Substitutions in a nanobody against a Vibrio UPF0231 protein

A tryptophan on a β-strand, with a leucine beside it and a glutamate a little farther along, marked the site on the target, the Vibrio UPF0231 protein DLR70_12980. All structures and binding outcomes described here were computed, not measured.

Target sequence: MEFEFIKNTLLGEYAVRCNMEHQIVGRWLQEEIGQDLDKLNQVLVLIDKAEQSPAQEFLWTGREISLLVQGDEITVQDNALAYESEHELETDFALYDSESIAACGREDFVALLTQWQSFIQNQGRL

Starting nanobody sequence: EVQLVESGGGVVQPGGSLRLSCAASGFTLGDYFVYWYRQAAGIERELIASIVLPRLIKYVDSVKGRFTISRDNSENTMYLQMNSLRAEDTGLYYCAAQKSGNIRVINNPDYWGQGTLVTVSS

Residues were numbered sequentially along each chain, without an antibody numbering scheme. In the starting model, the nanobody's CDR3 loop ran alongside the target strand, with Asn102, Arg104 and Ile106 pairing backbone to backbone with target Thr61, Leu59 and Glu57, respectively. Binder Ile103 lay against target Trp60, and CDR1 and CDR2 added side-chain contacts. Each variant was compared with its parent, the best design up to that point.

L56S, in CDR2, was predicted to be very harmful. Leu56 had rested against target Leu68, whereas the serine variant could not be placed reliably on the target. A small polar side chain was probably a poor partner for that nonpolar surface.

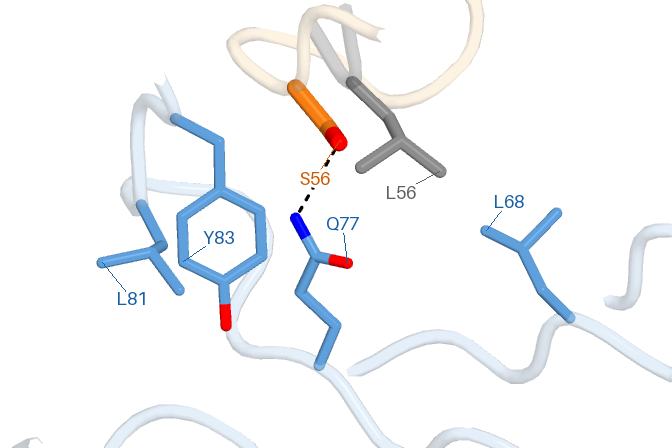
L56S is shown with the old side chain in gray, the new one in orange, and target Leu68, Gln77, Leu81 and Tyr83 in blue. Here and below, any dashes link polar atoms that lie close in one sampled model; the discussion ignores those that don't recur across predictions.

With K99E and N102T together in CDR3, the nanobody was predicted to bind better, and this variant became the parent. Neither residue at position 99 made lasting contact with the target. Thr102 kept the backbone hydrogen bond to target Thr61 and added packing against Trp60, plausibly through its methyl group, but the gain could not be assigned to either substitution alone.

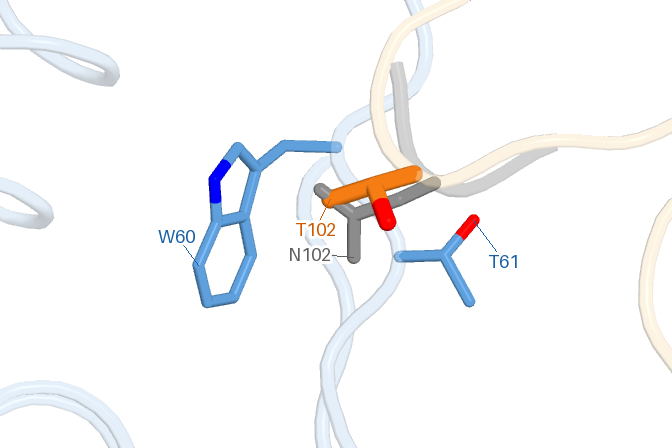
N102T is shown beside target Trp60 and Thr61.

I57Q was predicted to be harmless, and the parent was retained. Ile57 had only grazed target Glu84, and glutamine made no persistent contact, so there was apparently little to lose.

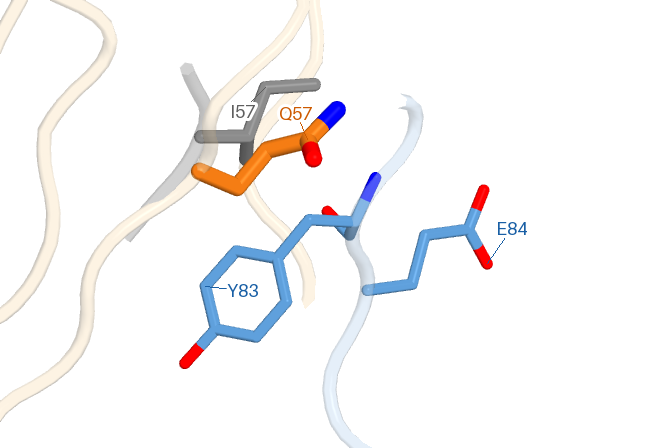
I57Q is shown near target Tyr83 and Glu84.

The L56M variant was predicted to bind about as well as the parent and was not kept. Packing against target Leu68 gave way to a light touch on Gln77. Methionine, unlike serine, may have preserved enough nonpolar bulk for this position.

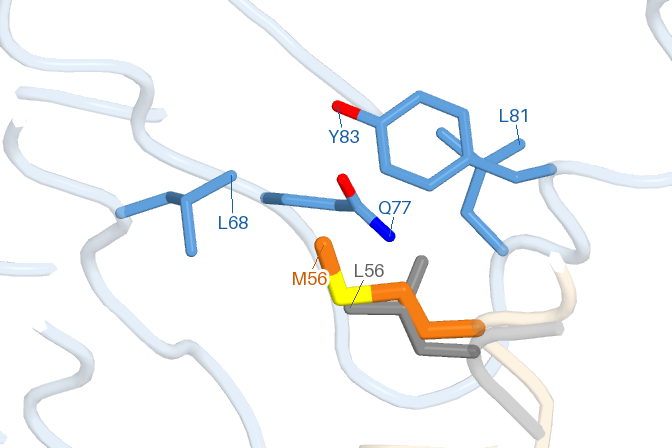
L56M is shown among target Leu68, Gln77, Leu81 and Tyr83.

Y59W left predicted binding essentially unchanged and was set aside. Tryptophan lay more fully against target Glu84 than tyrosine had, but covering a charged loop residue with a larger ring seemed to offer little.

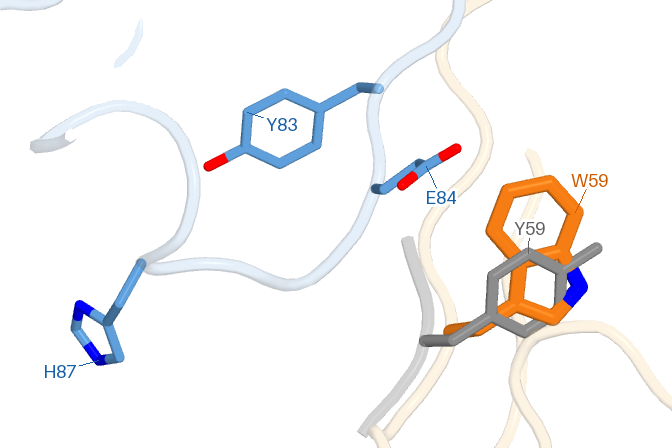
Y59W is shown with target Tyr83, Glu84 and His87.

L53Q was predicted to be neutral, so leucine stayed. Both side chains merely brushed target Leu59 and Thr61, which may explain why a polar replacement was tolerated.

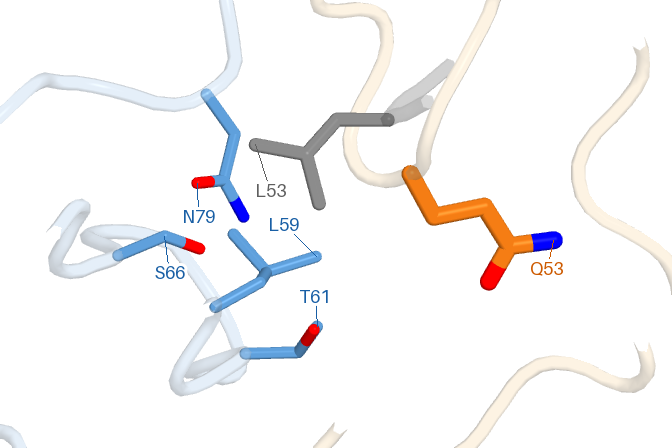
L53Q is shown near target Leu59, Thr61, Ser66 and Asn79.

Combining F33M in CDR1 with I103Y in CDR3 was predicted to be harmful. Methionine scarcely reached target Leu59, against which Phe33 had packed. Tyr103 gave up isoleucine's contact with target Trp60, instead meeting Leu46 and hydrogen-bonding to Lys49. Both substitutions thus reduced contact with the strand, and either could have caused the loss.

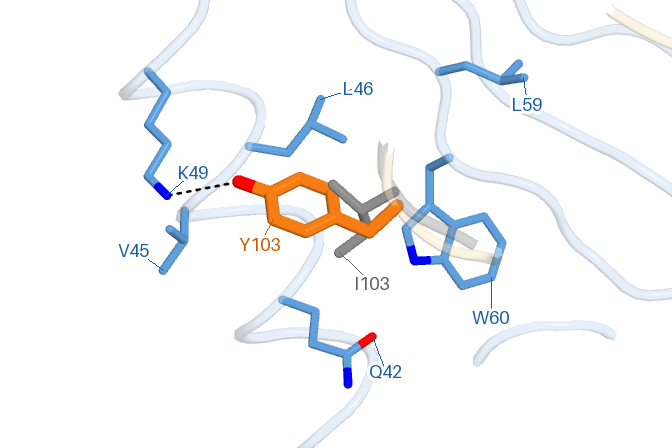
I103Y is shown with target residues including Leu46, Lys49 and Trp60.

The L56D variant was predicted to bind far worse. Aspartate formed a hydrogen bond to target Gln77 but lost the packing against Leu68. Together with serine and methionine, it suggested that position 56 needed a sizeable hydrophobic side chain, for which a polar bond was no replacement.

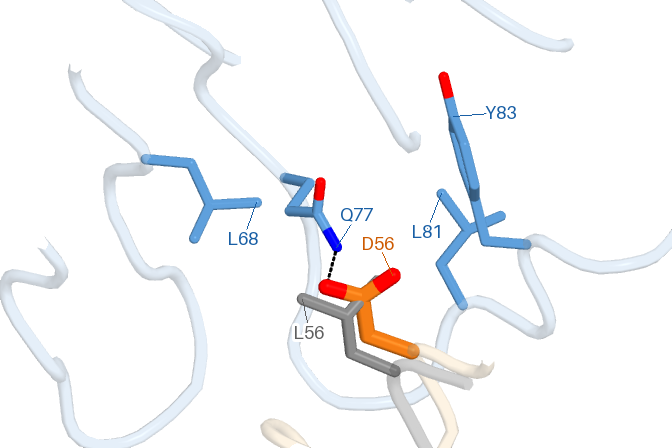
L56D is shown among target Leu68, Gln77, Leu81 and Tyr83.

R55A and K58H, made together in CDR2, were predicted to be harmful. In the parent, Arg55 had skimmed the target loop from Asn79 to Ala82; alanine settled against Leu81 and Ala82, and its backbone hydrogen-bonded to Gln77. His58, shorter than lysine and mostly uncharged, lost the salt bridge to target Glu57. That loss was the likelier cause, although neither substitution was tested alone.

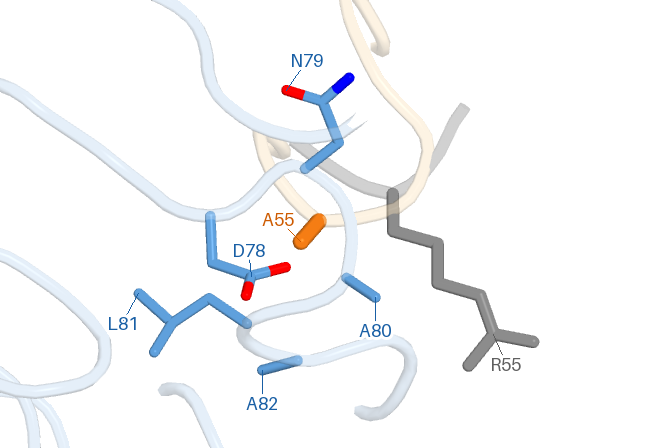
R55A is shown beside target residues Asp78 through Ala82.

A variant carrying Y59I and R104E was predicted to bind much worse. Binder position 59 lost its faint contact with target Glu84, while Glu104 kept the backbone bond to target Leu59. These contacts did not explain so large a drop. Reversing a charge near an acidic target may have contributed, but the two effects were not separated.

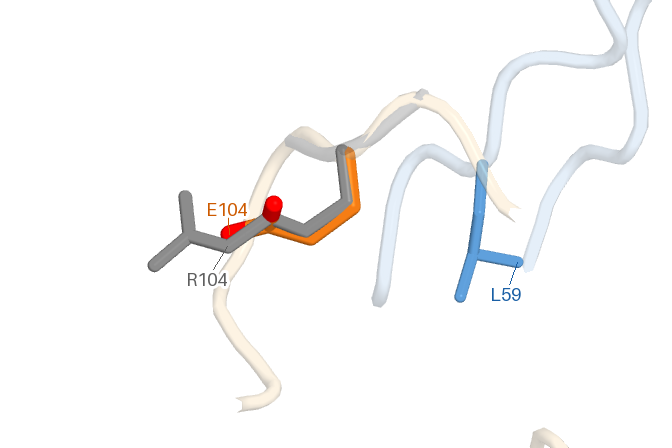
R104E is shown with target Leu59.

K58R was predicted to be helpful and was carried into the new parent. Arginine, like lysine, formed a salt bridge with target Glu57. Its longer reach and broad guanidinium group may have engaged the carboxylate with better geometry.

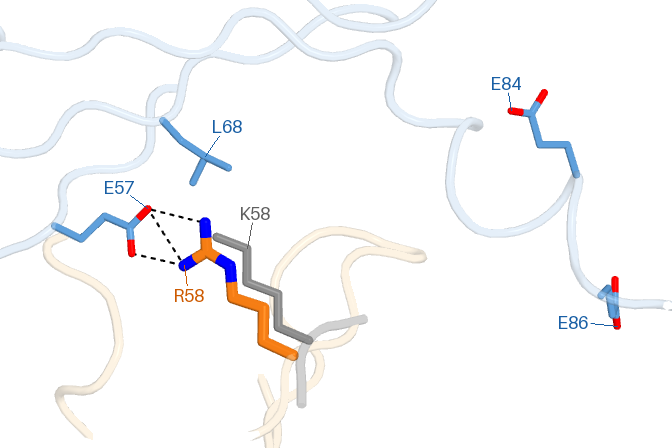
K58R is shown with target Glu57, Leu68, Glu84 and Glu86.

With F33Y, the nanobody was predicted to bind better, and this variant became the parent in turn. Both aromatic rings lay against target Leu59. Tyrosine therefore preserved the nonpolar contact, but no new interaction accounted for the benefit of its hydroxyl group.

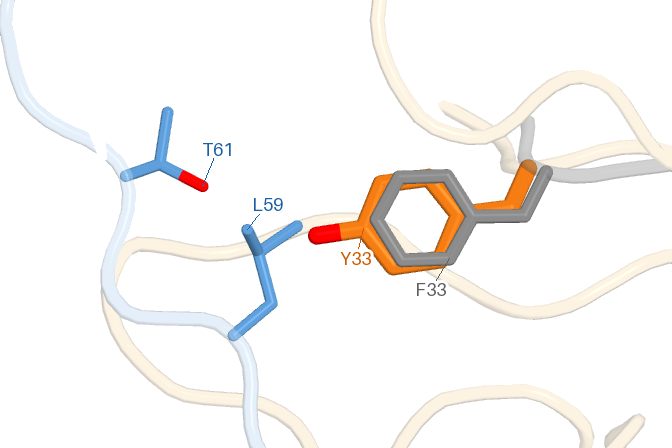
F33Y is shown beside target Leu59 and Thr61.

R104T was predicted to be harmful. The backbone hydrogen bond to target Leu59 survived, and threonine generally suits strands, so the contacts offered no explanation. Arginine's positive charge or long, flexible side chain may have mattered without a fixed partner.

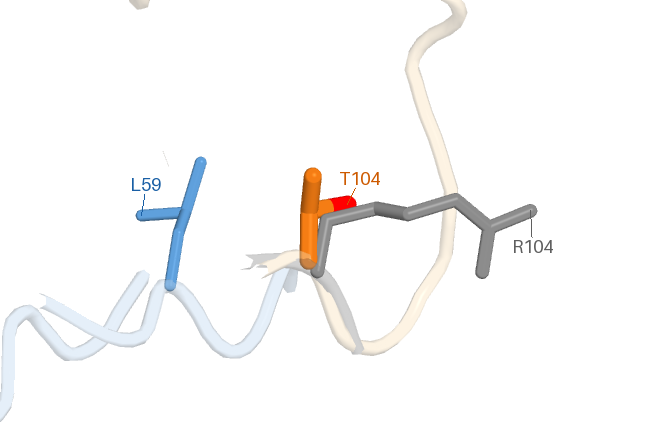
R104T is shown with target Leu59.

The R104F variant was predicted to bind far worse. Where arginine had paired with the backbone of target Leu59, phenylalanine yielded no trustworthy model of the complex. Bulk alone apparently could not replace arginine, consistent with a role for its charge.

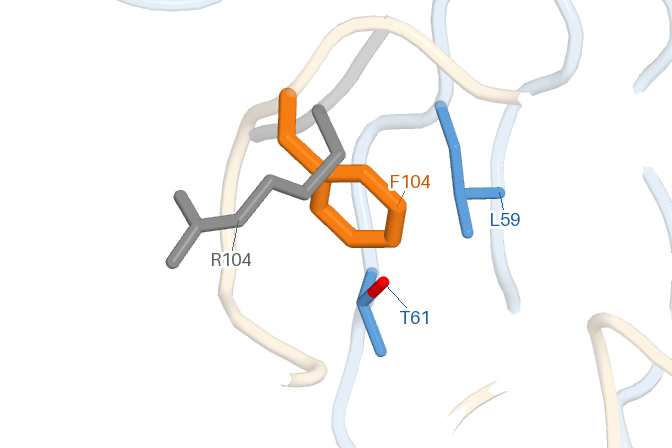
R104F is shown near target Leu59 and Thr61.

I106N, farther along CDR3, was predicted to be severely harmful. Ile106 had both hydrogen-bonded to the backbone of target Glu57 and packed against Glu57 and Leu59; with asparagine, the nanobody's placement became uncertain. The branched hydrophobic side chain probably helped secure this end of the strand pairing.

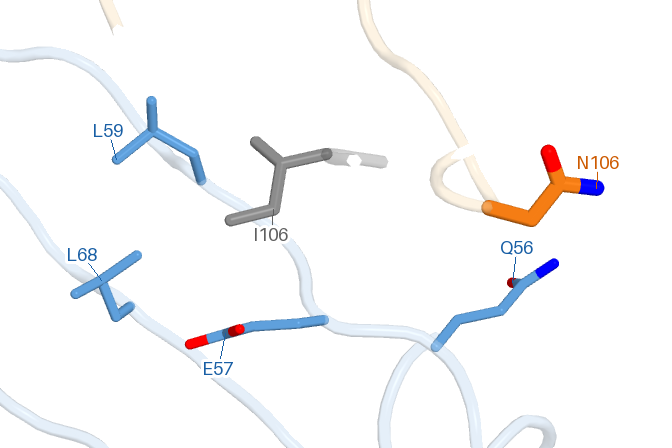
I106N is shown laid onto the parent's pose, with target Gln56, Glu57, Leu59 and Leu68.

T102I was predicted to be harmless but brought no gain, and threonine stayed. Isoleucine retained the backbone bond to target Thr61 without the packing against Trp60, suggesting that this side-chain contact was dispensable.

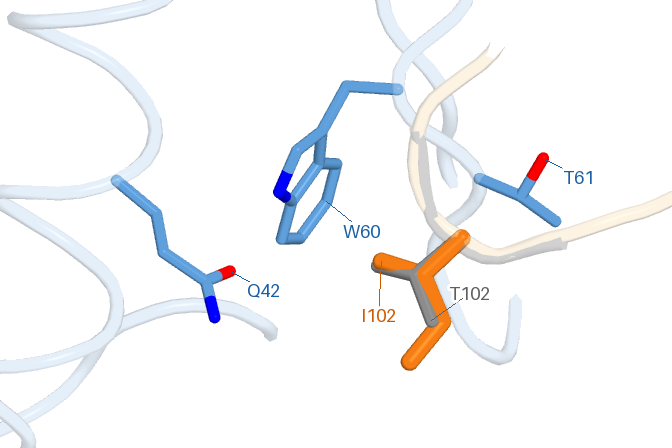
T102I is shown with target Gln42, Trp60 and Thr61.

Y33F and T102N, which restored two starting residues, were together predicted to be harmful. Phe33 still lay against target Leu59. Asn102 kept the backbone pairing with target Thr61 and added a hydrogen bond to that residue's backbone, but lost contact with Trp60. Because F33Y alone had helped, its reversal could have explained the decline, leaving the contribution of Thr102 unresolved.

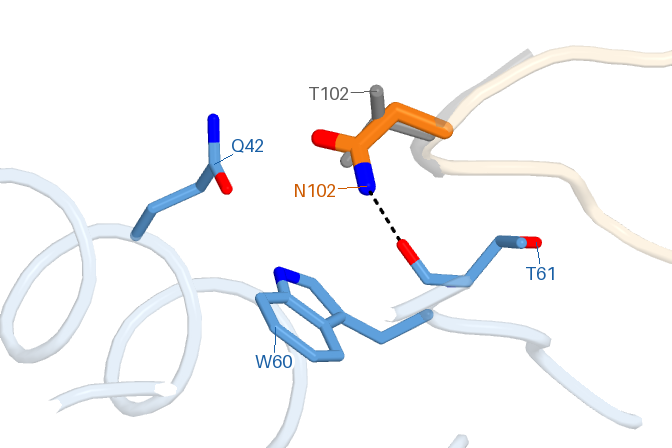
T102N is shown with target Gln42, Trp60 and Thr61.

The best design overall carried F33Y, K58R, K99E and N102T. It was predicted to bind far better than the starting nanobody, and its interface was modelled with confidence.

Final nanobody sequence: EVQLVESGGGVVQPGGSLRLSCAASGFTLGDYYVYWYRQAAGIERELIASIVLPRLIRYVDSVKGRFTISRDNSENTMYLQMNSLRAEDTGLYYCAAQESGTIRVINNPDYWGQGTLVTVSS

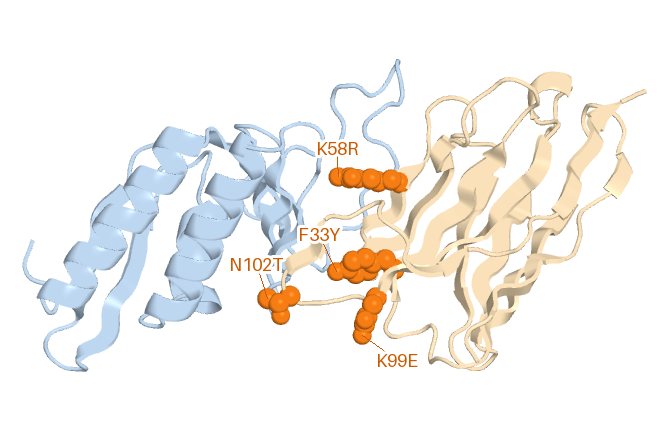
The whole final complex is shown with the target in pale blue, the binder in pale orange, and the side chains that differ from the start as orange spheres.

The predictions favored a binder whose CDR3 backbone paired with target Glu57, Leu59 and Thr61, with hydrophobic side chains around that pairing. Binder Ile106 and an aromatic residue at position 33, preferably tyrosine, covered target Leu59. Binder Ile103 met target Trp60, and binder Val105 met target Gln56 and Phe58, although neither position was varied alone. In CDR2, the predictions favored leucine or methionine at position 56, near target Leu68, and a positive side chain at 58, preferably arginine, opposite target Glu57. Arginine was also preferred at 104, despite its having only a backbone contact.

Binder position 102 accepted threonine or isoleucine, and positions 53, 57 and 59 each tolerated the one substitution tested there in isolation. The predictions weighed against small polar or acidic residues at 56, a polar residue such as asparagine at 106, and replacement of Arg104. Less directly, they disfavored giving up the salt bridge to target Glu57, or the packing on its Leu59 and Trp60, in exchange for contacts elsewhere.